# Side-chain swaps in a nanobody against a BON domain protein

The target is a BON domain protein from Novipirellula.

Target sequence: MNENTIEQRLIKTLVRFGFPHLQVAVDSQGVAELIGSVATSDDRAFVASIASTTPGVTSVKNQLRVAKP

Starting nanobody, numbered sequentially along the chain: QVQLVETGGGLVQAGGSLRLSCVASGGISRIIHIGWFRQAPGKERDFVAGIGISRGRAYYQDSVKGRFTISRDNAKNTVYLQMNSLKPEDTAVYYCKALPGDEDDPDISYNVWGRGTLVTVSS

Co-folded model of the target and the binder:
Amino acid sequence: MNENTIEQRLIKTLVRFGFPHLQVAVDSQGVAELIGSVATSDDRAFVASIASTTPGVTSVKNQLRVAKP
Amino acid sequence: QVQLVETGGGLVQAGGSLRLSCVASGGISRIIHIGWFRQAPGKERDFVAGIGISRGRAYYQDSVKGRFTISRDNAKNTVYLQMNSLKPEDTAVYYCKALPGDEDDPDISYNVWGRGTLVTVSS
């Protein structure tokens, strides 16, 4: 049986919003870890907000870094 | 405790406009993102629009770009969603969501949701 994982769905959503380069892992407890670089602190918060609303995600570990302008 | 209250929902004809408001109250020490999500019957909750607190950057789902505008009144702790050119497919319960931040924590975040406000767009 094939089904979209929580992780795969989150990755698809982030790609649609212009973040195709982030590393995303979702563990068995629903903790989503986000690793990589984004342009602004608003982007960092936005990506975390999207991840935290993905069905199956219980919490977000936001390891994203903000690139200097 | 952080609480969010949505207002402004209702019944409107296609092509019409509505303005939703989300008022944040309670023991908020820091909010880093506020946004709107919507859920149609039988569907998952989808992102609509969001606004970052640091620089005020707005984000929109592609299907609402050019029709919806998110804005914030910092003095009132209120976020608005101006919805123009409404279509029947915009019918949903609209939820306000806040992402509180704690910059001293190693980035574990959780959502605060409002109870939702129903928007019905008739053809």
């Amino acid at each position: 049986m094939n089904e979209n994982t929580i992780e795969q769905r989150l990755i698809k959503t982030l790609v649609r919003f212009g973040f195709p380069h982030l590393q995303v892992a979702v563990d068995s407890q629903g903790v989503a870890e986000l690793i990589g670089s984004v342009a602004t602190s608003d982007d960092r918060a936005f990506v975390a907000s999207i991840a935290s609303t993905t069905p199956g995600v219980t919490s977000v570990k936001n390891q994203l870094r903000v690139a200097k302008p | 405790q952080v609480q969010l209250v949505e207002t402004g929902g209702g019944l409107v004809q296609a092509g019409g406009s509505l303005r939703l408001s989300c008022v944040a109250s309670g023991g908020i020490s820091r909010i880093i993102h506020i946004g709107w999500f919507r859920q149609a019957p039988g569907k998952e909750r989808d992102f609509v629009a969001g606004i970052g607190i640091s620089r005020g950057r707005a984000y929109y789902q592609d299907s609402v770009k050019g029709r919806f505008t998110i804005s914030r009144d910092n003095a009132k702790n209120t976020v608005y969603l101006q919805m123009n050119s409404l279509k029947p497919e915009d019918t949903a319960v609209y939820y306000c969501k806040a992402l509180p931040g704690d910059e001293d924590d190693p980035d574990i975040s959780y959502n605060v949701w409002g109870r939702g406000t129903l928007v019905t767009v008739s053809s």

All structures and binding effects described here are computed predictions, and none has been tested by experiment.

## Valine in place of Pro100

With valine in place of Pro100 in the nanobody's CDR3, the variant ranks better than the starting design. Neither residue keeps a steady contact with the target, and elsewhere a hydrogen bond from framework Gln61 to the target's Arg16 disappears. The contacts do not explain the gain, though removing proline's ring may let the loop settle differently. This variant becomes the reference, the best design so far, on which further swaps are made.

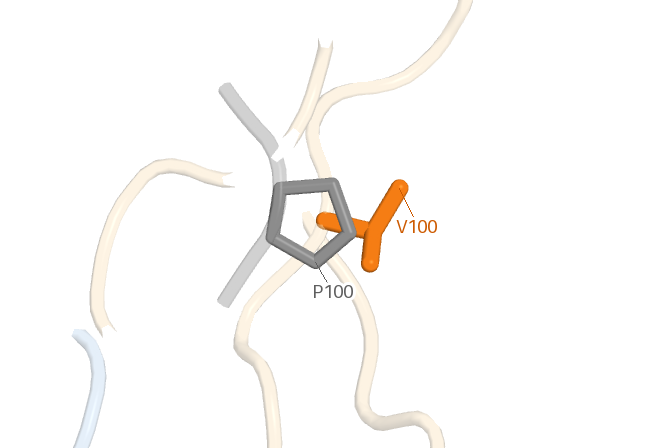
Valine (orange) replaces Pro100 (gray), with no target residue, otherwise shown in blue, near enough to draw. Throughout, dashed lines are the polar contacts of just the one model drawn; the description keeps to bonds found in a majority of the models.

## Tyrosine in place of Ile53

Tyrosine in place of Ile53 in CDR2 leaves predicted binding essentially unchanged. Both side chains only graze the target's Asp42, so the aromatic ring and its hydroxyl find no new partner. The reference keeps isoleucine.

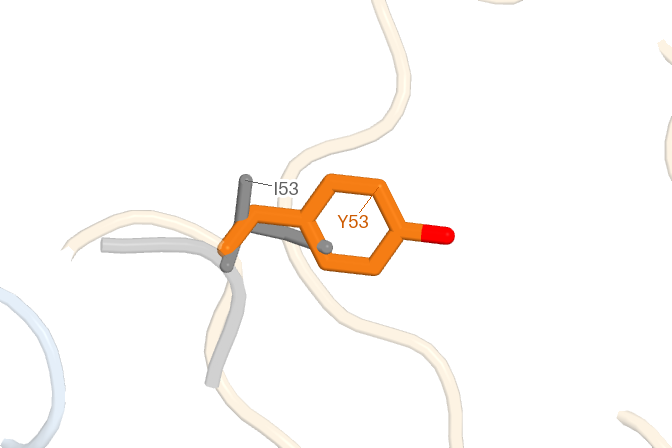
Tyrosine replaces Ile53, with no target residue close enough to appear.

## Threonine in place of Ser109

Threonine in place of Ser109 in CDR3 ranks far worse. Serine's backbone forms a hydrogen bond with the backbone of Val60, in a strand of the target. Threonine keeps that bond and adds a side-chain hydrogen bond to the same backbone, so the contacts alone do not account for the drop. A branch so near the main chain may fit poorly here. Serine stays.

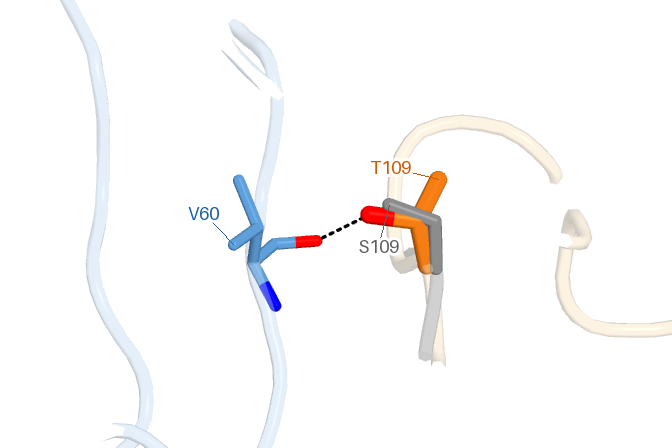
Threonine replaces Ser109 beside the target's Val60.

## Methionine in place of Ser109

Predicted binding improves with methionine in place of Ser109. The backbone bond to the target's Val60 survives, and the longer side chain now rests against Asn62 on the same strand. Methionine is flexible and unbranched, which probably lets it cover surface beyond serine's reach without disturbing the backbone pairing. This variant is the new reference.

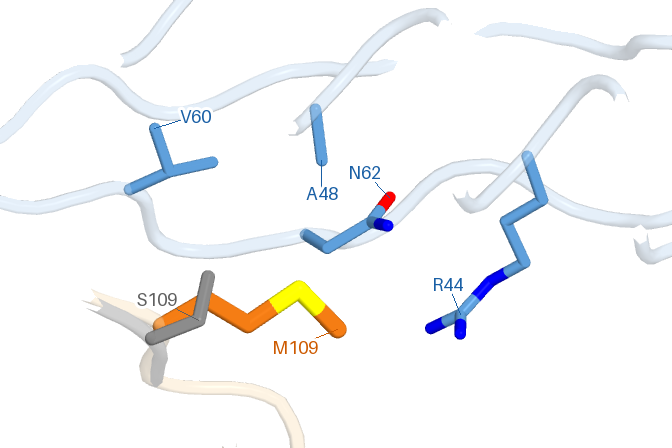
Methionine replaces Ser109 near the target's Arg44, Ala48, Val60 and Asn62.

## Asparagine in place of Met109

Asparagine in place of Met109 sharply reduces predicted binding. The backbone still pairs with the target's Val60, but the contact with Asn62 is gone. The shorter, polar side chain seems unable to fill the space that methionine occupies, and methionine is retained.

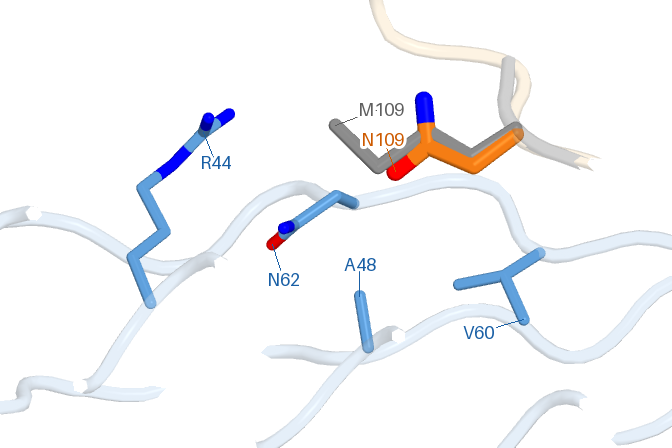
Asparagine replaces Met109, shown with the target's Arg44, Ala48, Val60 and Asn62.

## Leucine in place of Met109

The variant with leucine in place of Met109 ranks far below the reference. Leucine preserves the backbone bond and the contact with the target's Asn62, and it also presses against Val60. Hydrophobic contact is evidently not enough: a forked side chain may sit awkwardly where a slender one fits. The reference stands.

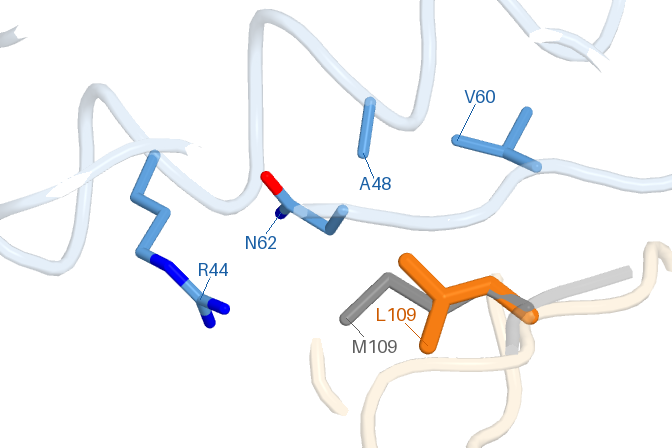
Leucine replaces Met109 among the target's Arg44, Ala48, Val60 and Asn62.

## Phenylalanine in place of Met109

Phenylalanine in place of Met109 brings a large drop in predicted binding. Like methionine, it pairs with the target's Val60 through its backbone and lies against Asn62. Nearby, however, the nanobody's Asp107 loses its salt bridge to the target's Arg44 and gains a hydrogen bond to Gln63, while the nanobody's His33 gains one to the target's Ser49. The rigid ring may force its neighbors to rearrange. Methionine remains.

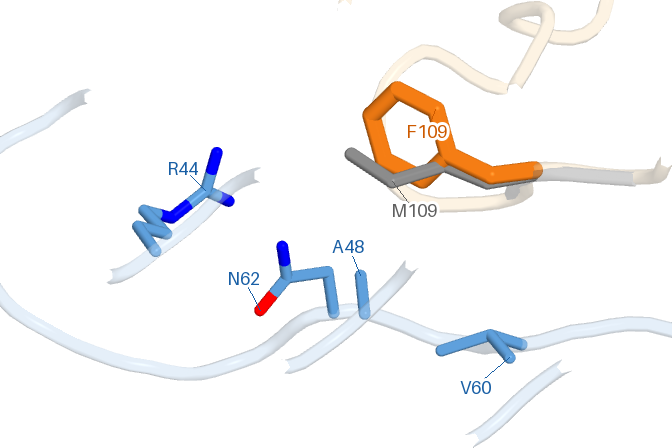
Phenylalanine replaces Met109, with the target's Arg44, Ala48, Val60 and Asn62 around it.

## Arginine in place of Leu99

With arginine in place of Leu99 in CDR3, the design ranks far worse. Leucine lies against Ala48 and Ser49 on a target helix, whereas the arginine variant cannot be placed reliably on the target, so its contacts are unknown. A long, charged side chain plausibly suits these small, uncharged residues poorly. Leucine is kept.

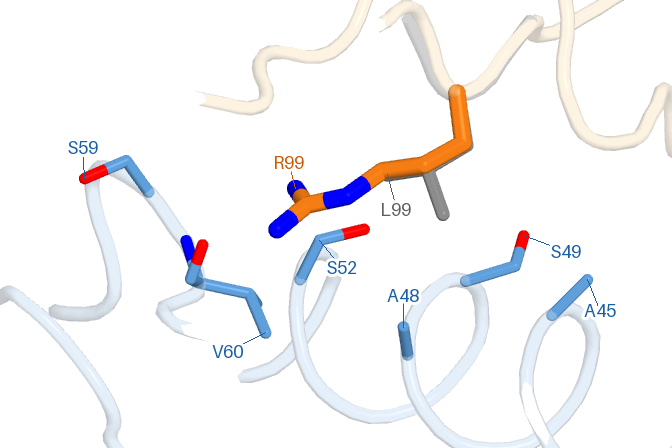
Arginine replaces Leu99, with the variant overlaid on the reference pose near the target's Ala45, Ala48, Ser49, Ser52, Ser59 and Val60.

## Valine in place of Gly52 and asparagine in place of Asp107

Valine in place of Gly52 in CDR2, together with asparagine in place of Asp107 in CDR3, improves predicted binding. Glycine only brushes the target's Asp42, while valine nestles against Ala45 and Phe46, a nonpolar helix surface suited to it. At position 107, the salt bridge to the target's Arg44 becomes a hydrogen bond, and the backbone pairing with Asn62 persists.

The pose also shifts. The nanobody's Arg57 gains a salt bridge to the target's Asp42 and contact with Phe46, its His33 leaves Ala45 and Phe46, and its Phe47 moves from the target's Phe17 to Thr53. This variant alone cannot show which swap is responsible. Both enter the reference.

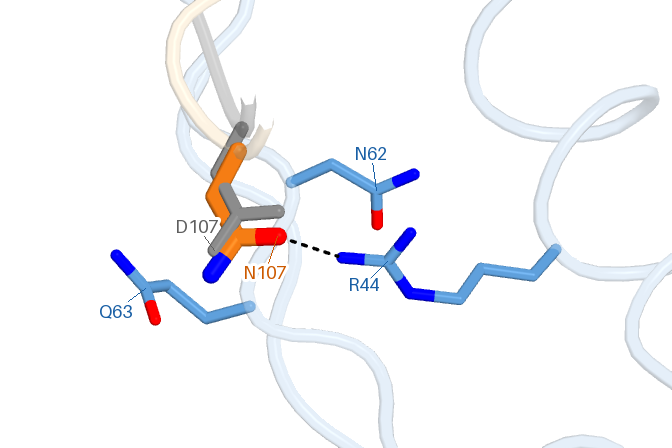
Asparagine replaces Asp107 near the target's Arg44, Asn62 and Gln63.

## Tryptophan in place of Tyr110

Tryptophan in place of Tyr110 in CDR3 ranks about level with the reference. Tyrosine skims the target's Thr58 and Ser59. The larger ring makes fuller contact with Ser59, and the nanobody's Asn111 gains a hydrogen bond to the backbone of the target's Ser52. These additions bring no clear predicted benefit, so tyrosine stays.

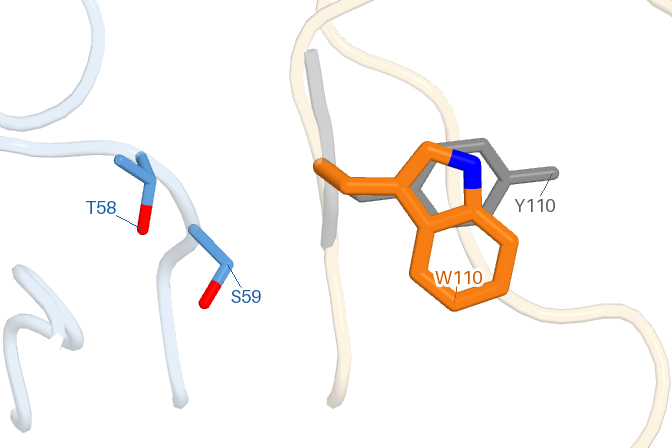
Tryptophan replaces Tyr110 beside the target's Thr58 and Ser59.

## Aspartate in place of Asn107

Predicted binding holds steady with aspartate in place of Asn107. This reversal restores the salt bridge to the target's Arg44 and preserves the backbone bond to Asn62. Since a charged or a neutral partner serves Arg44 about equally, the earlier gain from the paired swaps most likely comes from Val52. The reference keeps asparagine.

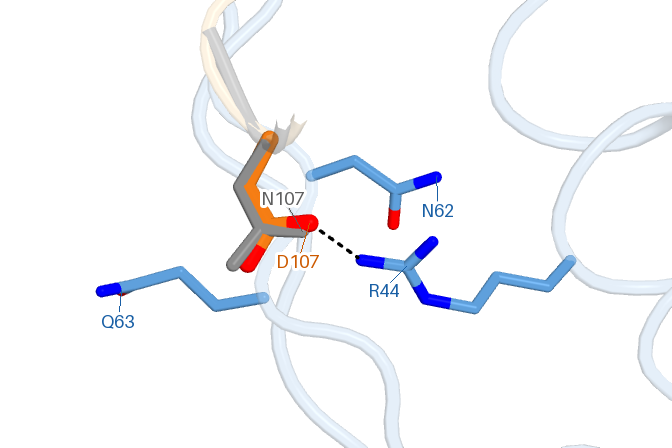
Aspartate replaces Asn107, shown with the target's Arg44, Asn62 and Gln63.

## Tyrosine in place of Leu99 and aspartate in place of Asn111

Combining tyrosine in place of Leu99 with aspartate in place of Asn111, both in CDR3, greatly reduces predicted binding. In the reference, leucine touches the target's Ala48 and Ser52, and asparagine lies at the fringe of Ser52, Val57 and Thr58. The variant yields no trustworthy binding pose. Crowding by the ring would fit the arginine result at position 99, but the new charge at 111 could also be responsible. Neither swap is adopted.

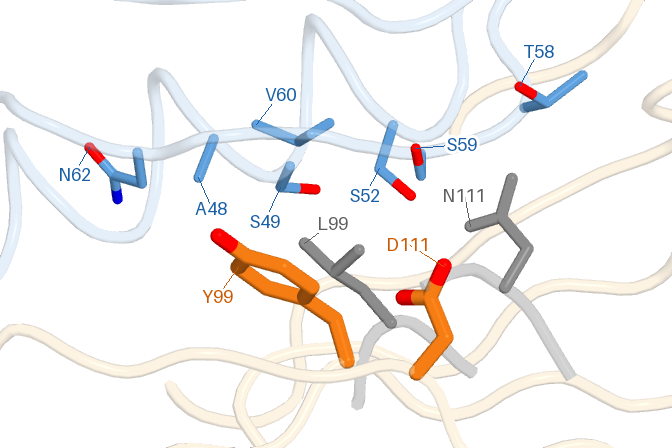
Tyrosine replaces Leu99 and aspartate replaces Asn111 near the target's Ala48, Ser49, Ser52, Thr58, Ser59, Val60 and Asn62.

## Glutamine in place of Met109

Glutamine in place of Met109 ranks about the same. It keeps the backbone bond to the target's Val60 and lies against Asn62, to which it also forms a hydrogen bond. The nanobody's Asn111 gains a bond to the target's Ser52 backbone. Glutamine resembles methionine in length and flexibility, and its amide branches only at the tip, suggesting that shape matters more here than polarity. Methionine stays in the reference.

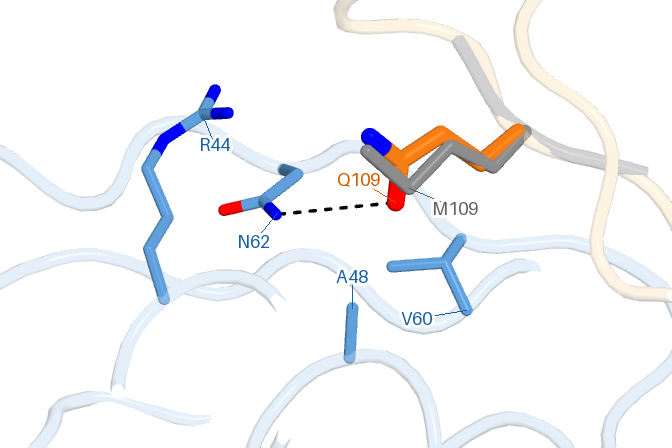
Glutamine replaces Met109 near the target's Arg44, Ala48, Val60 and Asn62.

## Glutamine in place of His33

Predicted binding hardly moves with glutamine in place of His33 in CDR1. Either side chain rests on the target's Ser49, so this contact apparently needs no ring. The bond from the nanobody's Asn111 to the target's Ser52 backbone appears again. Histidine is retained.

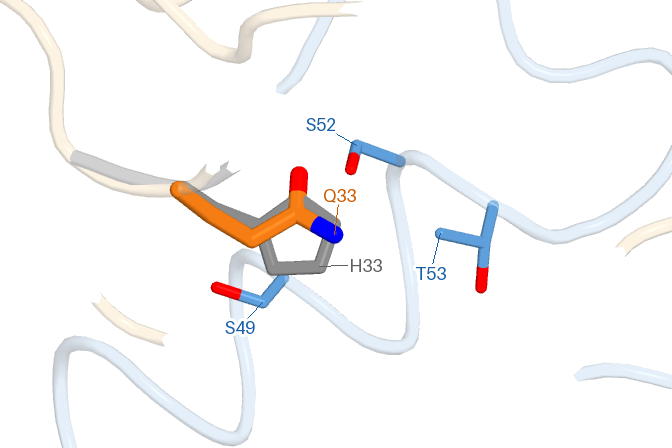
Glutamine replaces His33 near the target's Ser49, Ser52 and Thr53.

## Threonine in place of Tyr110

Threonine in place of Tyr110 makes no appreciable difference to the ranking. Like tyrosine, it has only glancing contact with the target's Thr58 and Ser59, and the nanobody's Asn111 again bonds to the target's Ser52 backbone. The aromatic ring seems to contribute little, and the reference is unchanged.

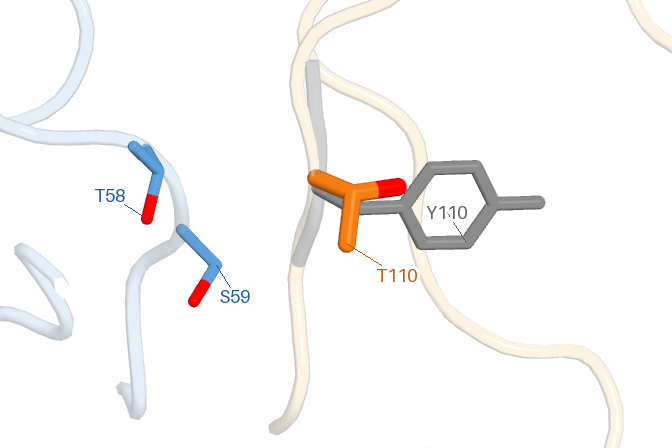
Threonine replaces Tyr110 next to the target's Thr58 and Ser59.

## Glutamine in place of Tyr110

With glutamine in place of Tyr110, predicted binding is effectively unchanged. Contact with the target's Thr58 and Ser59 remains slight, although the nanobody's Asn111 gains hydrogen bonds to the backbones of the target's Ser52 and Thr58. Position 110 appears to sit at a tolerant edge of the interface. Tyrosine is kept.

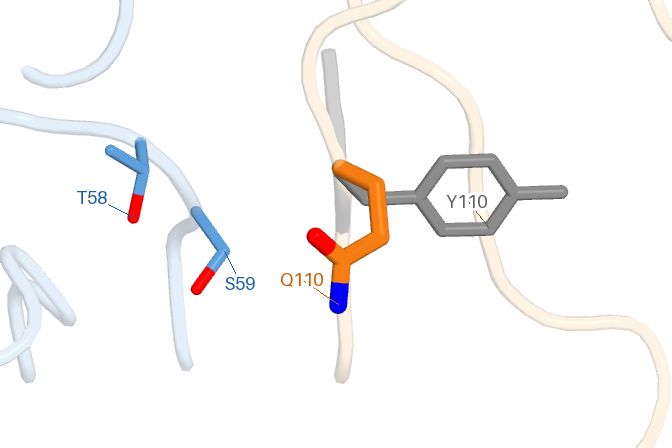
Glutamine replaces Tyr110 alongside the target's Thr58 and Ser59.

## The final design

The best design carries Val52, Val100, Asn107 and Met109. It ranks far better than the starting nanobody, and its interface is predicted with confidence.

Final sequence: QVQLVETGGGLVQAGGSLRLSCVASGGISRIIHIGWFRQAPGKERDFVAGIVISRGRAYYQDSVKGRFTISRDNAKNTVYLQMNSLKPEDTAVYYCKALVGDEDDPNIMYNVWGRGTLVTVSS

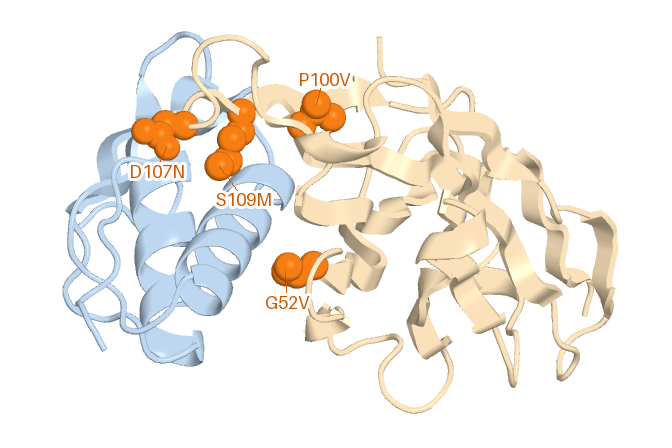
The final complex shows the target in pale blue and the nanobody in pale orange, with side chains that differ from the start as orange spheres.

## What this target wants from a binder

The predictions favor a binder that covers the target's helical face from Asp42 to Thr53 while pairing with the strand at Val60 and Asn62. On the helix, they favor compact hydrophobic side chains: the nanobody's Val52 against Ala45 and Phe46, and Leu99 against Ala48 and Ser52. Around these, the nanobody's Arg57 forms salt bridges with Asp42 and Asp43, Tyr59 meets Phe17 and Phe46, Phe37 and Phe47 cover Thr53, and Lys97 bonds to Ser52, though none of those positions was varied.

Along the strand, the backbones of nanobody positions 107 and 109 supply the hydrogen bonds. Position 107 does equally well with asparagine or aspartate facing the target's Arg44. Position 109 does best with a long, flexible side chain such as methionine or glutamine. Valine is preferred to proline at 100 for reasons the contacts leave open, while positions 33, 53 and 110 tolerate the swaps tried.

The predictions argue against threonine, asparagine, leucine or phenylalanine at 109, arginine at 99, and tyrosine at 99 combined with aspartate at 111. They favor side chains whose shape fits the site, and an extra hydrogen bond or contact does not by itself improve predicted binding.